User: The target is a DUF7832 domain-containing protein from Gordonia: MTYDDAEWHTDSVIDLGLDESAGAIHIAAFMGWACRRGLVPADDHADAIADATSETDRPTGFVATHFVSQINVNNLTPRGNLFAEQCYDAYLRALPGTELMARYDNDYRVPDTWDTVEEIGALLDELYAEWESQGGRLAER

The starting minibinder is: RFMFKDFAWYDFMKLLSNIVDEYPGLKDKADAIKDRFRARMRKVPYSDEAEIRRVYEESTQQLEALVAAQ

The predicted pose of the binder on its target:
């Protein structure tokens, strides 16, 4: 089970005249946030968690190095997978309405920076809290 | 990304990936549908949401028909 892959965005970003790495920024933001929130298995991804904390590399380099620019079931804890299964599509569909994305003429032109990851992380925190309030905790039982 | 056409790309590619993961023997047939989908979508402007939806729905029906034949 793969929730997202930068390859699935290649046609969109090329059609817009952008570098292929632009398709991985929202993936990097999700995985950076997941690393910082304990939703990535520490035993398997200790280096990723350390790099997300120290903000090593640009976010797209981080996600390419540690996750092959993908989000799959092996990259997340059981709780992380429950959240992603139910909310990842909502995350993608909420991005265009954010204040961050309103600042750019093209949604893929958002900066490849850890400040971007932090701003997107605020959206993910809101979605996560809403998911928990609707019984996400109960699904873990 | 985040426009109607971009979501149609994402939704289609995700469905195709999940089908191939479950049914690896369908990869060649699924890739043929993907190549046709890409060729058709390349011709549709971002503003033509009705045509984007039509191409998306027809192409996903082809993928679903592959699975139903298993």

Where does it sit?

Advisor: Its first helix lies across target Trp8, Leu92 and Arg93, near acidic Asp11, Asp15 and Asp89. Its opening loop reaches target His26 and Tyr108. All structures and outcomes here are model predictions, not experimental results.

User: Each variant alters the template, the best binder so far. With Phe7 to Trp and Asp11 to Glu, is it predicted to hold on as well?

Advisor: Yes, and even better, so this becomes the template. Trp7 covers target Leu92 and Arg93 as Phe did, while Glu11 loses the salt bridge to Arg93. The binder's opening loop gains hydrogen bonds with target Asp107, but the contacts don't clearly explain the improvement.

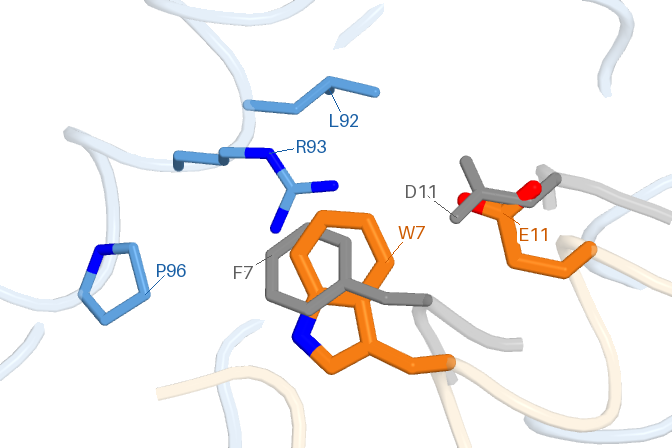
Phe7 to Trp and Asp11 to Glu near target Leu92 and Arg93, with old side chains gray, new ones orange and target residues blue. The close-ups each come from a single predicted structure, whose polar contacts are dashed; the description keeps to bonds found in a majority of the models.

User: Are Phe2 to Gln and Trp9 to Ile neutral for binding?

Advisor: Yes, about neutral in the prediction, so the template stays. Gln2 keeps the backbone hydrogen bond to target Asp107 but leaves Tyr108. Ile9 loses the hydrogen bond to target Asp15. Neither ring appears essential here.

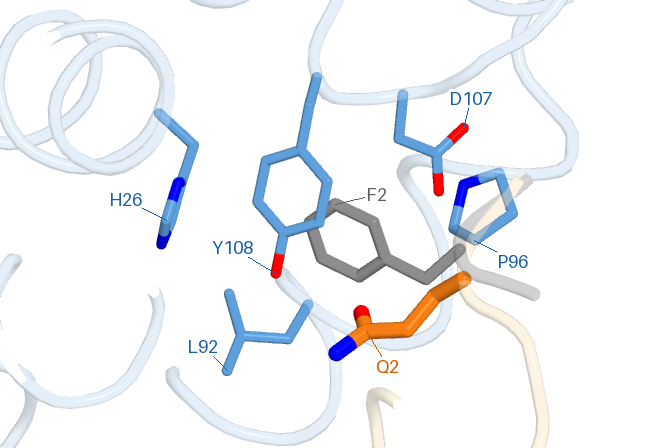
Phe2 to Gln near target Asp107 and Tyr108.

User: Are Arg1 to Asn and Asp6 to Gln expected to enhance or reduce affinity?

Advisor: Expected to reduce it. Asn1 loses target Pro96 and Asp107. Gln6 still touches target Tyr108 but drops Asp6's hydrogen bonds to target Ser12 and Asn106, perhaps because it is longer and uncharged.

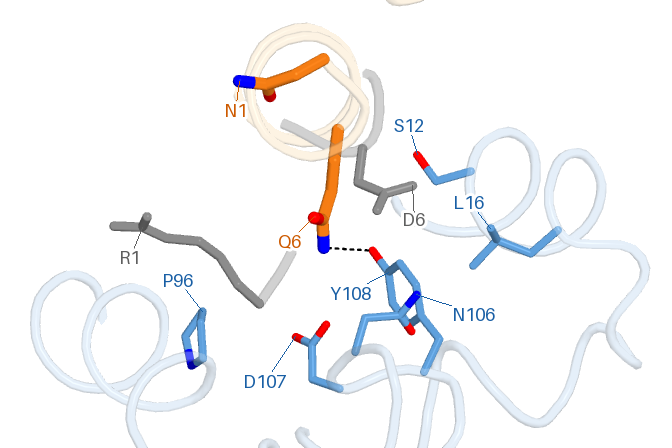
Asp6 to Gln and Arg1 to Asn near target Ser12, Pro96 and Asn106.

User: Does the binder hold on as well with Asp6 to Asn and Lys14 to Glu?

Advisor: No, it is predicted to hold far less well, with no reliable placement. Asp6's hydrogen bonds and Lys14's contact with target Trp8 are at stake. Glu14 might be repelled by target Asp89, but that is inference.

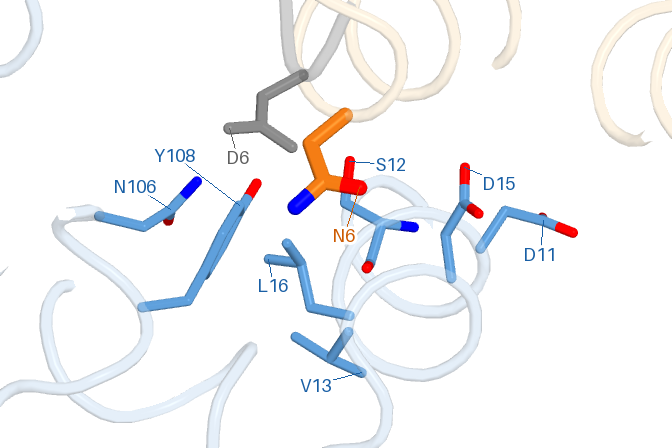
Asp6 to Asn, overlaid on the template's pose, near target Ser12 and Asn106.

User: Is combining Lys5 to Arg, Trp9 to Tyr and Arg42 to Asn neutral?

Advisor: No, it is predicted to be detrimental. Arg5 preserves the salt bridge to target Asp15, but Tyr9 loses Trp's hydrogen bond to it, and Asn42 gives up a salt bridge to target Asp11. Weaker pairing with these acids may be the cost.

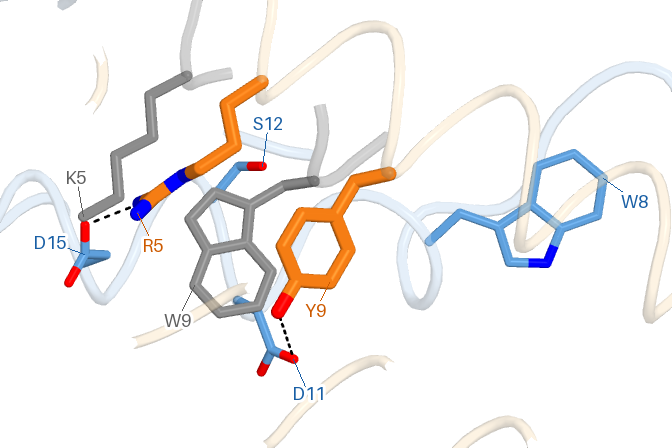
Trp9 to Tyr and Lys5 to Arg near target Asp11 and Asp15.

User: What should Lys14 to Trp and Arg42 to His do to affinity?

Advisor: Little change is expected, and the template stays. In a shifted pose, position 14 trades target Trp8 for Met1, Asp89, Leu92 and a hydrogen bond to Tyr3's backbone. His42 hydrogen-bonds to target Asp11 in place of a salt bridge. Gains and losses may cancel.

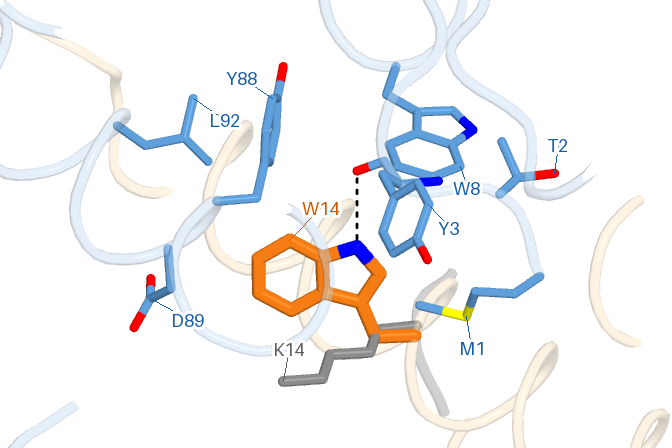
Lys14 to Trp near target Met1, Tyr3 and Leu92, with the old binder overlaid on the new pose.

User: Does the grip survive Asp6 to Tyr and Lys14 to Ile?

Advisor: No, the predicted hold is far weaker, without a trustworthy pose. A bulky ring may not suit Asp6's polar spot beside target Ser12, though Ile14 could also be responsible.

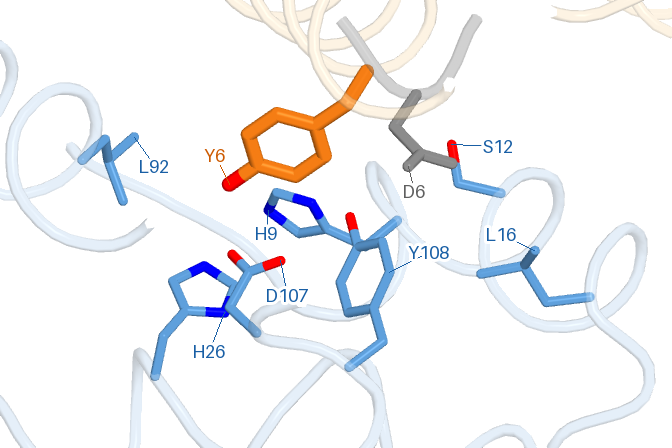
Asp6 to Tyr near target Ser12 and Tyr108.

User: Are Tyr10 to Leu, Ser17 to Arg and Tyr46 to His neutral together?

Advisor: No, they are predicted to be very detrimental. Leu10 keeps target Trp8 but loses His9 and Leu92, and Arg17 leaves Trp8. His46 gains a hydrogen bond to target Asp15, but the pose shifts and binder Lys5 loses its salt bridge there.

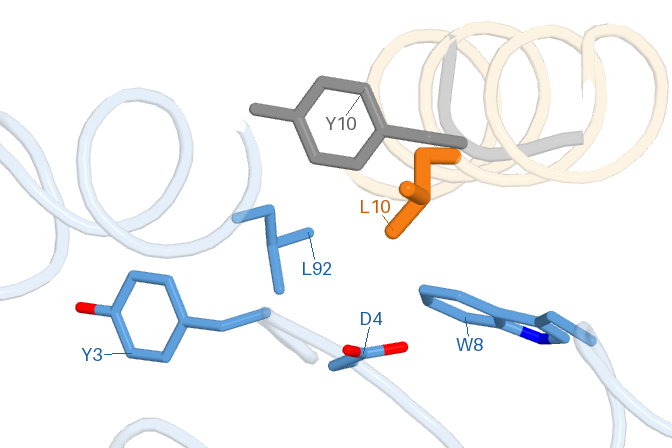
Tyr10 to Leu near target Trp8 and Leu92, with the old binder overlaid on the new pose.

User: Would Arg1 to Tyr, Phe2 to Ile and Tyr46 to Lys raise or lower affinity?

Advisor: They are expected to lower it. The pose shifts: Tyr1 settles against target His26 and Leu92, Ile2 moves to Pro96, and both lose their backbone bonds to target Asp107. Lys46 only grazes target Asp15 and Leu16, which Tyr rested against.

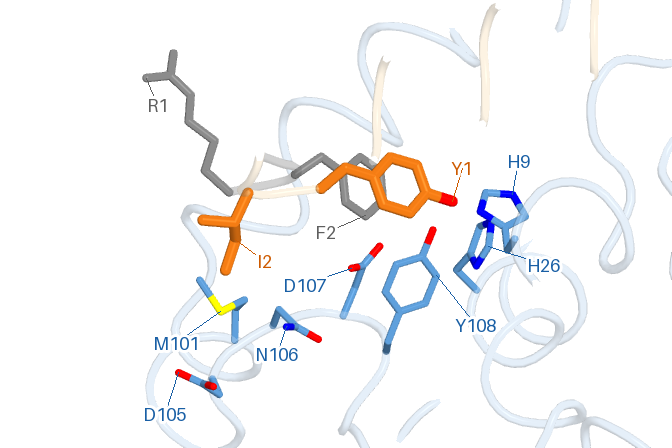
Arg1 to Tyr and Phe2 to Ile near target His26 and Tyr108, with the old binder overlaid on the new pose.

User: Does it hold as well with Trp7 to Phe, Trp9 to Arg and Asp21 to Glu?

Advisor: Yes, and better in the prediction, making this the new template. Phe7 keeps target Leu92 and Arg93. Arg9 replaces a hydrogen bond to target Asp15 with a salt bridge. The longer Glu21 hydrogen-bonds to target Met1 and Thr2, where Asp made no lasting contact. Either new link could help.

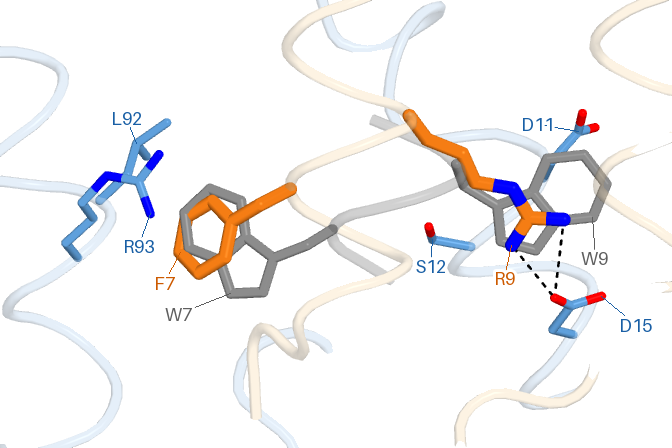
Trp9 to Arg and Trp7 to Phe near target Asp15, Leu92 and Arg93.

User: Are Phe7 to Pro and Arg9 to Gln neutral?

Advisor: No, they are predicted to be severely detrimental, leaving the pose uncertain. Proline removes the ring from target Leu92 and may distort the binder's helix, while Gln cannot form a salt bridge with target Asp15.

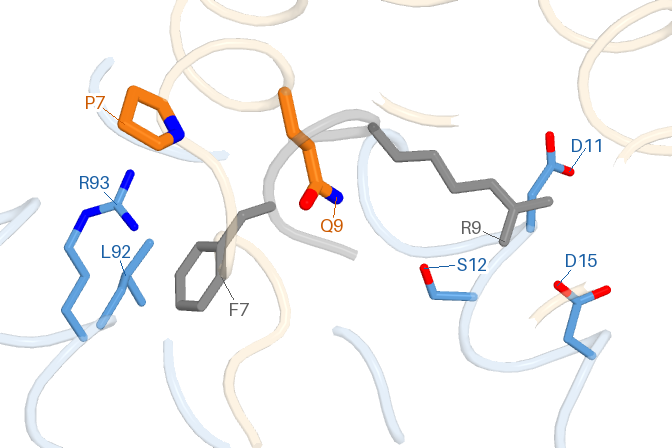
Arg9 to Gln and Phe7 to Pro, overlaid on the template's pose, near target Asp15 and Leu92.

User: Do Phe2 to Met and Tyr56 to Leu enhance or reduce affinity?

Advisor: Neither is expected, so the template stands. Met2 touches target His9 and Leu92, giving up Phe's wider spread from His26 to Tyr108, apparently at little cost. Position 56 stays off the interface.

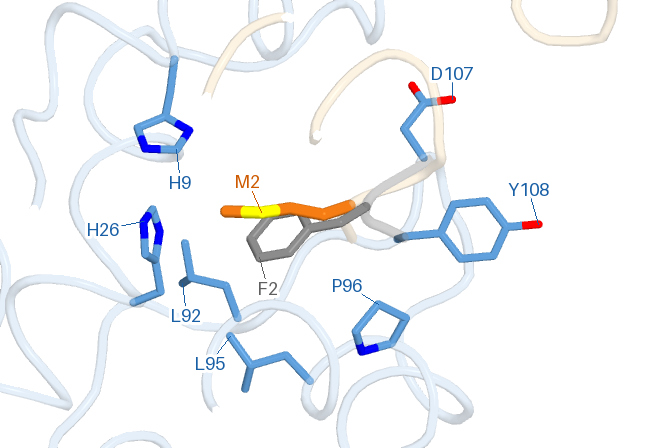
Phe2 to Met near target His9, His26 and Leu92.

User: Is the hold as good with Arg9 to Leu, Glu11 to Gln and Arg38 to Ile?

Advisor: No, it is predicted to be far poorer. The three positions lose salt bridges to target Asp15, Arg93 and Asp11, respectively. Gln11 turns a like-charge approach to target Asp89 into a hydrogen bond, which seemingly cannot compensate.

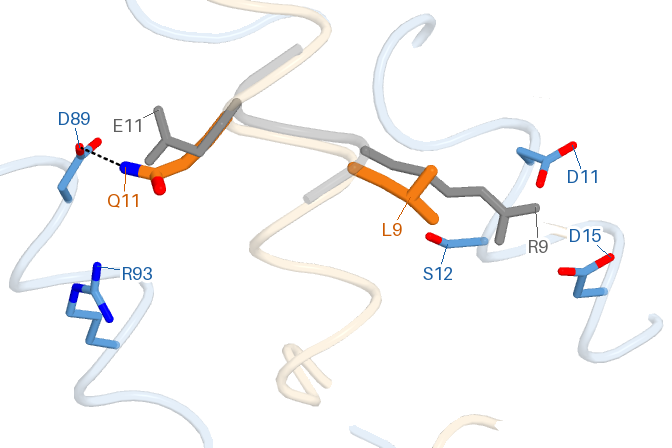
Arg9 to Leu and Glu11 to Gln near target Asp15, Asp89 and Arg93.

User: Is combining Phe2 to Pro, Arg9 to Glu and Arg38 to Glu neutral?

Advisor: No, the predicted harm is large. Pro2 lets go of the target. Both glutamates sit near target Asp11, probably bringing repulsion where the arginines formed salt bridges.

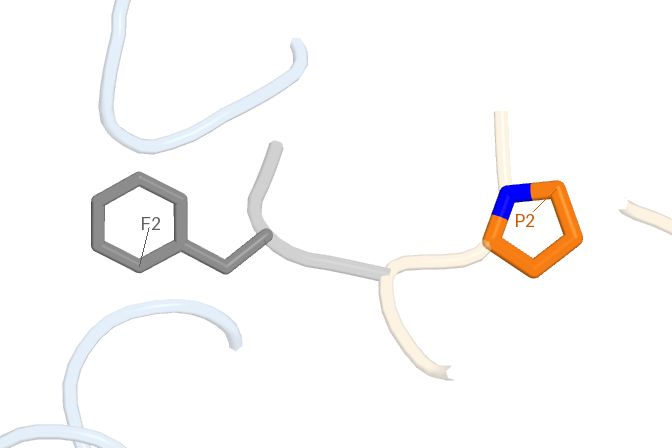
Phe2 to Pro, with the old binder overlaid on the new pose and no target residue close enough to draw.

User: Which way do Lys14 to Ile and Arg38 to Val move affinity?

Advisor: It is expected to fall sharply. Ile14 still touches target Tyr3 and Trp8 but loses this template's salt bridge to target Asp89. Val38 scarcely reaches target Asp11. Binder Arg42 pairs with that acid instead, apparently not enough.

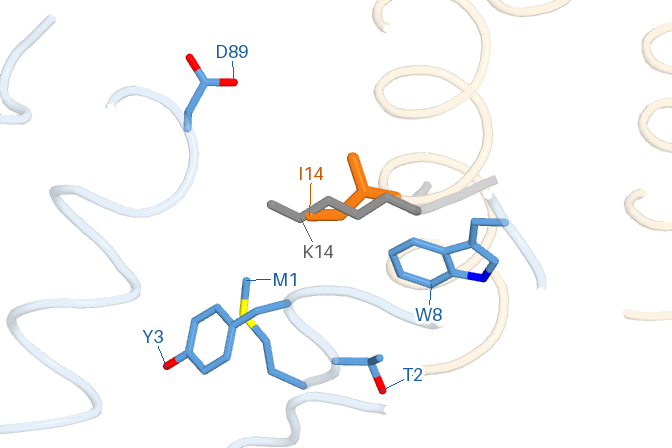
Lys14 to Ile near target Tyr3, Trp8 and Asp89.

User: Does it hold as well with Asp6 to Asn, Arg9 to His and Tyr10 to Phe?

Advisor: No, far less well in the prediction. Asn6 keeps the hydrogen bond to target Ser12, but His9 loses the salt bridge to target Asp15. Phe10 retains the ring contacts yet, lacking a hydroxyl, drops hydrogen bonds to target Tyr3 and Asp89.

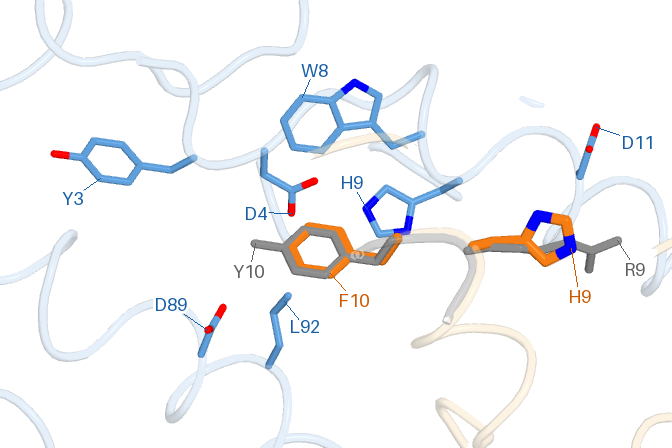
Tyr10 to Phe and Arg9 to His near target Tyr3, Asp11 and Asp89.

User: Are Lys5 to His, Asn18 to Pro and Arg38 to Met neutral?

Advisor: No, they are predicted to be strongly detrimental. His5 and Met38 lose salt bridges to target Asp15 and Asp11. Pro18 abandons target Met1 and Thr2 and may kink the binder's helix.

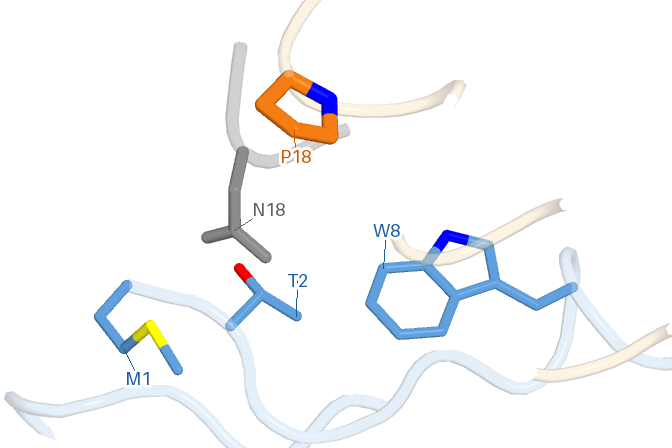
Asn18 to Pro near target Met1 and Thr2.

User: Should Arg1 to Lys, Phe2 to Trp and Tyr10 to Glu enhance or reduce affinity?

Advisor: Neither is expected, and the template is kept. Lys1 adds a backbone hydrogen bond with target Asp105, and Trp2 extends to target Pro96. Glu10 loses most of Tyr's contacts and approaches the like-charged target Asp4. The loop's gains may offset that.

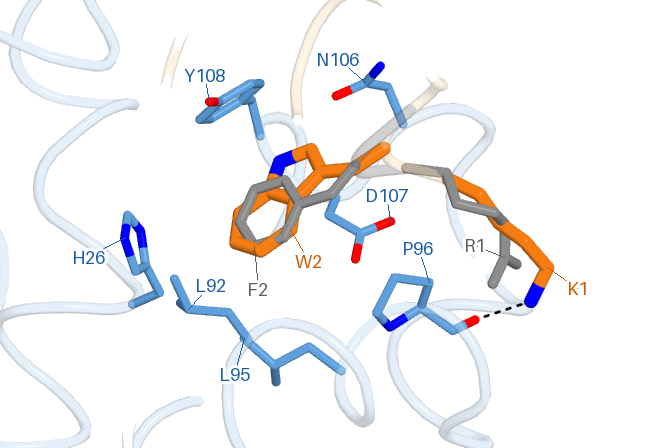
Phe2 to Trp and Arg1 to Lys near target His26, Pro96 and Asp107.

User: Which design is best overall?

Advisor: The one carrying Trp9 to Arg, Asp11 to Glu and Asp21 to Glu, with Phe7 restored. It is predicted to bind far better than the start, with a confidently modelled interface: RFMFKDFARYEFMKLLSNIVEEYPGLKDKADAIKDRFRARMRKVPYSDEAEIRRVYEESTQQLEALVAAQ

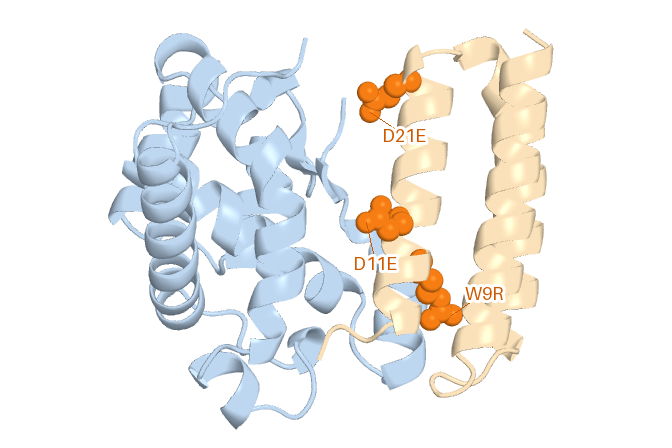
The final complex, with the target pale blue, the binder pale orange and side chains differing from the start as orange spheres.

User: What does this target want from a binder?

Advisor: The predictions favor positive side chains facing its acids: binder Lys5 and Arg9 for target Asp15, Arg38 for target Asp11, and Lys14 for target Asp89. They favor an aromatic ring at 7 over target Leu92, Asp6 beside target Ser12, Glu11 by target Arg93, and polar Asn18 and Glu21 at the target's N-terminus. Tyr10 supplies both packing and hydrogen bonds, though one variant replaces it without net loss. Position 1 suits Arg or Lys, and position 2 tolerates Phe, Trp, Met or Gln.

Variants fare poorly when they replace Asp6 or Arg38, remove Arg9's positive charge, put Ile or Glu at 14, or introduce proline at the interface. Every substitution comes with others, so each of these preferences remains an inference.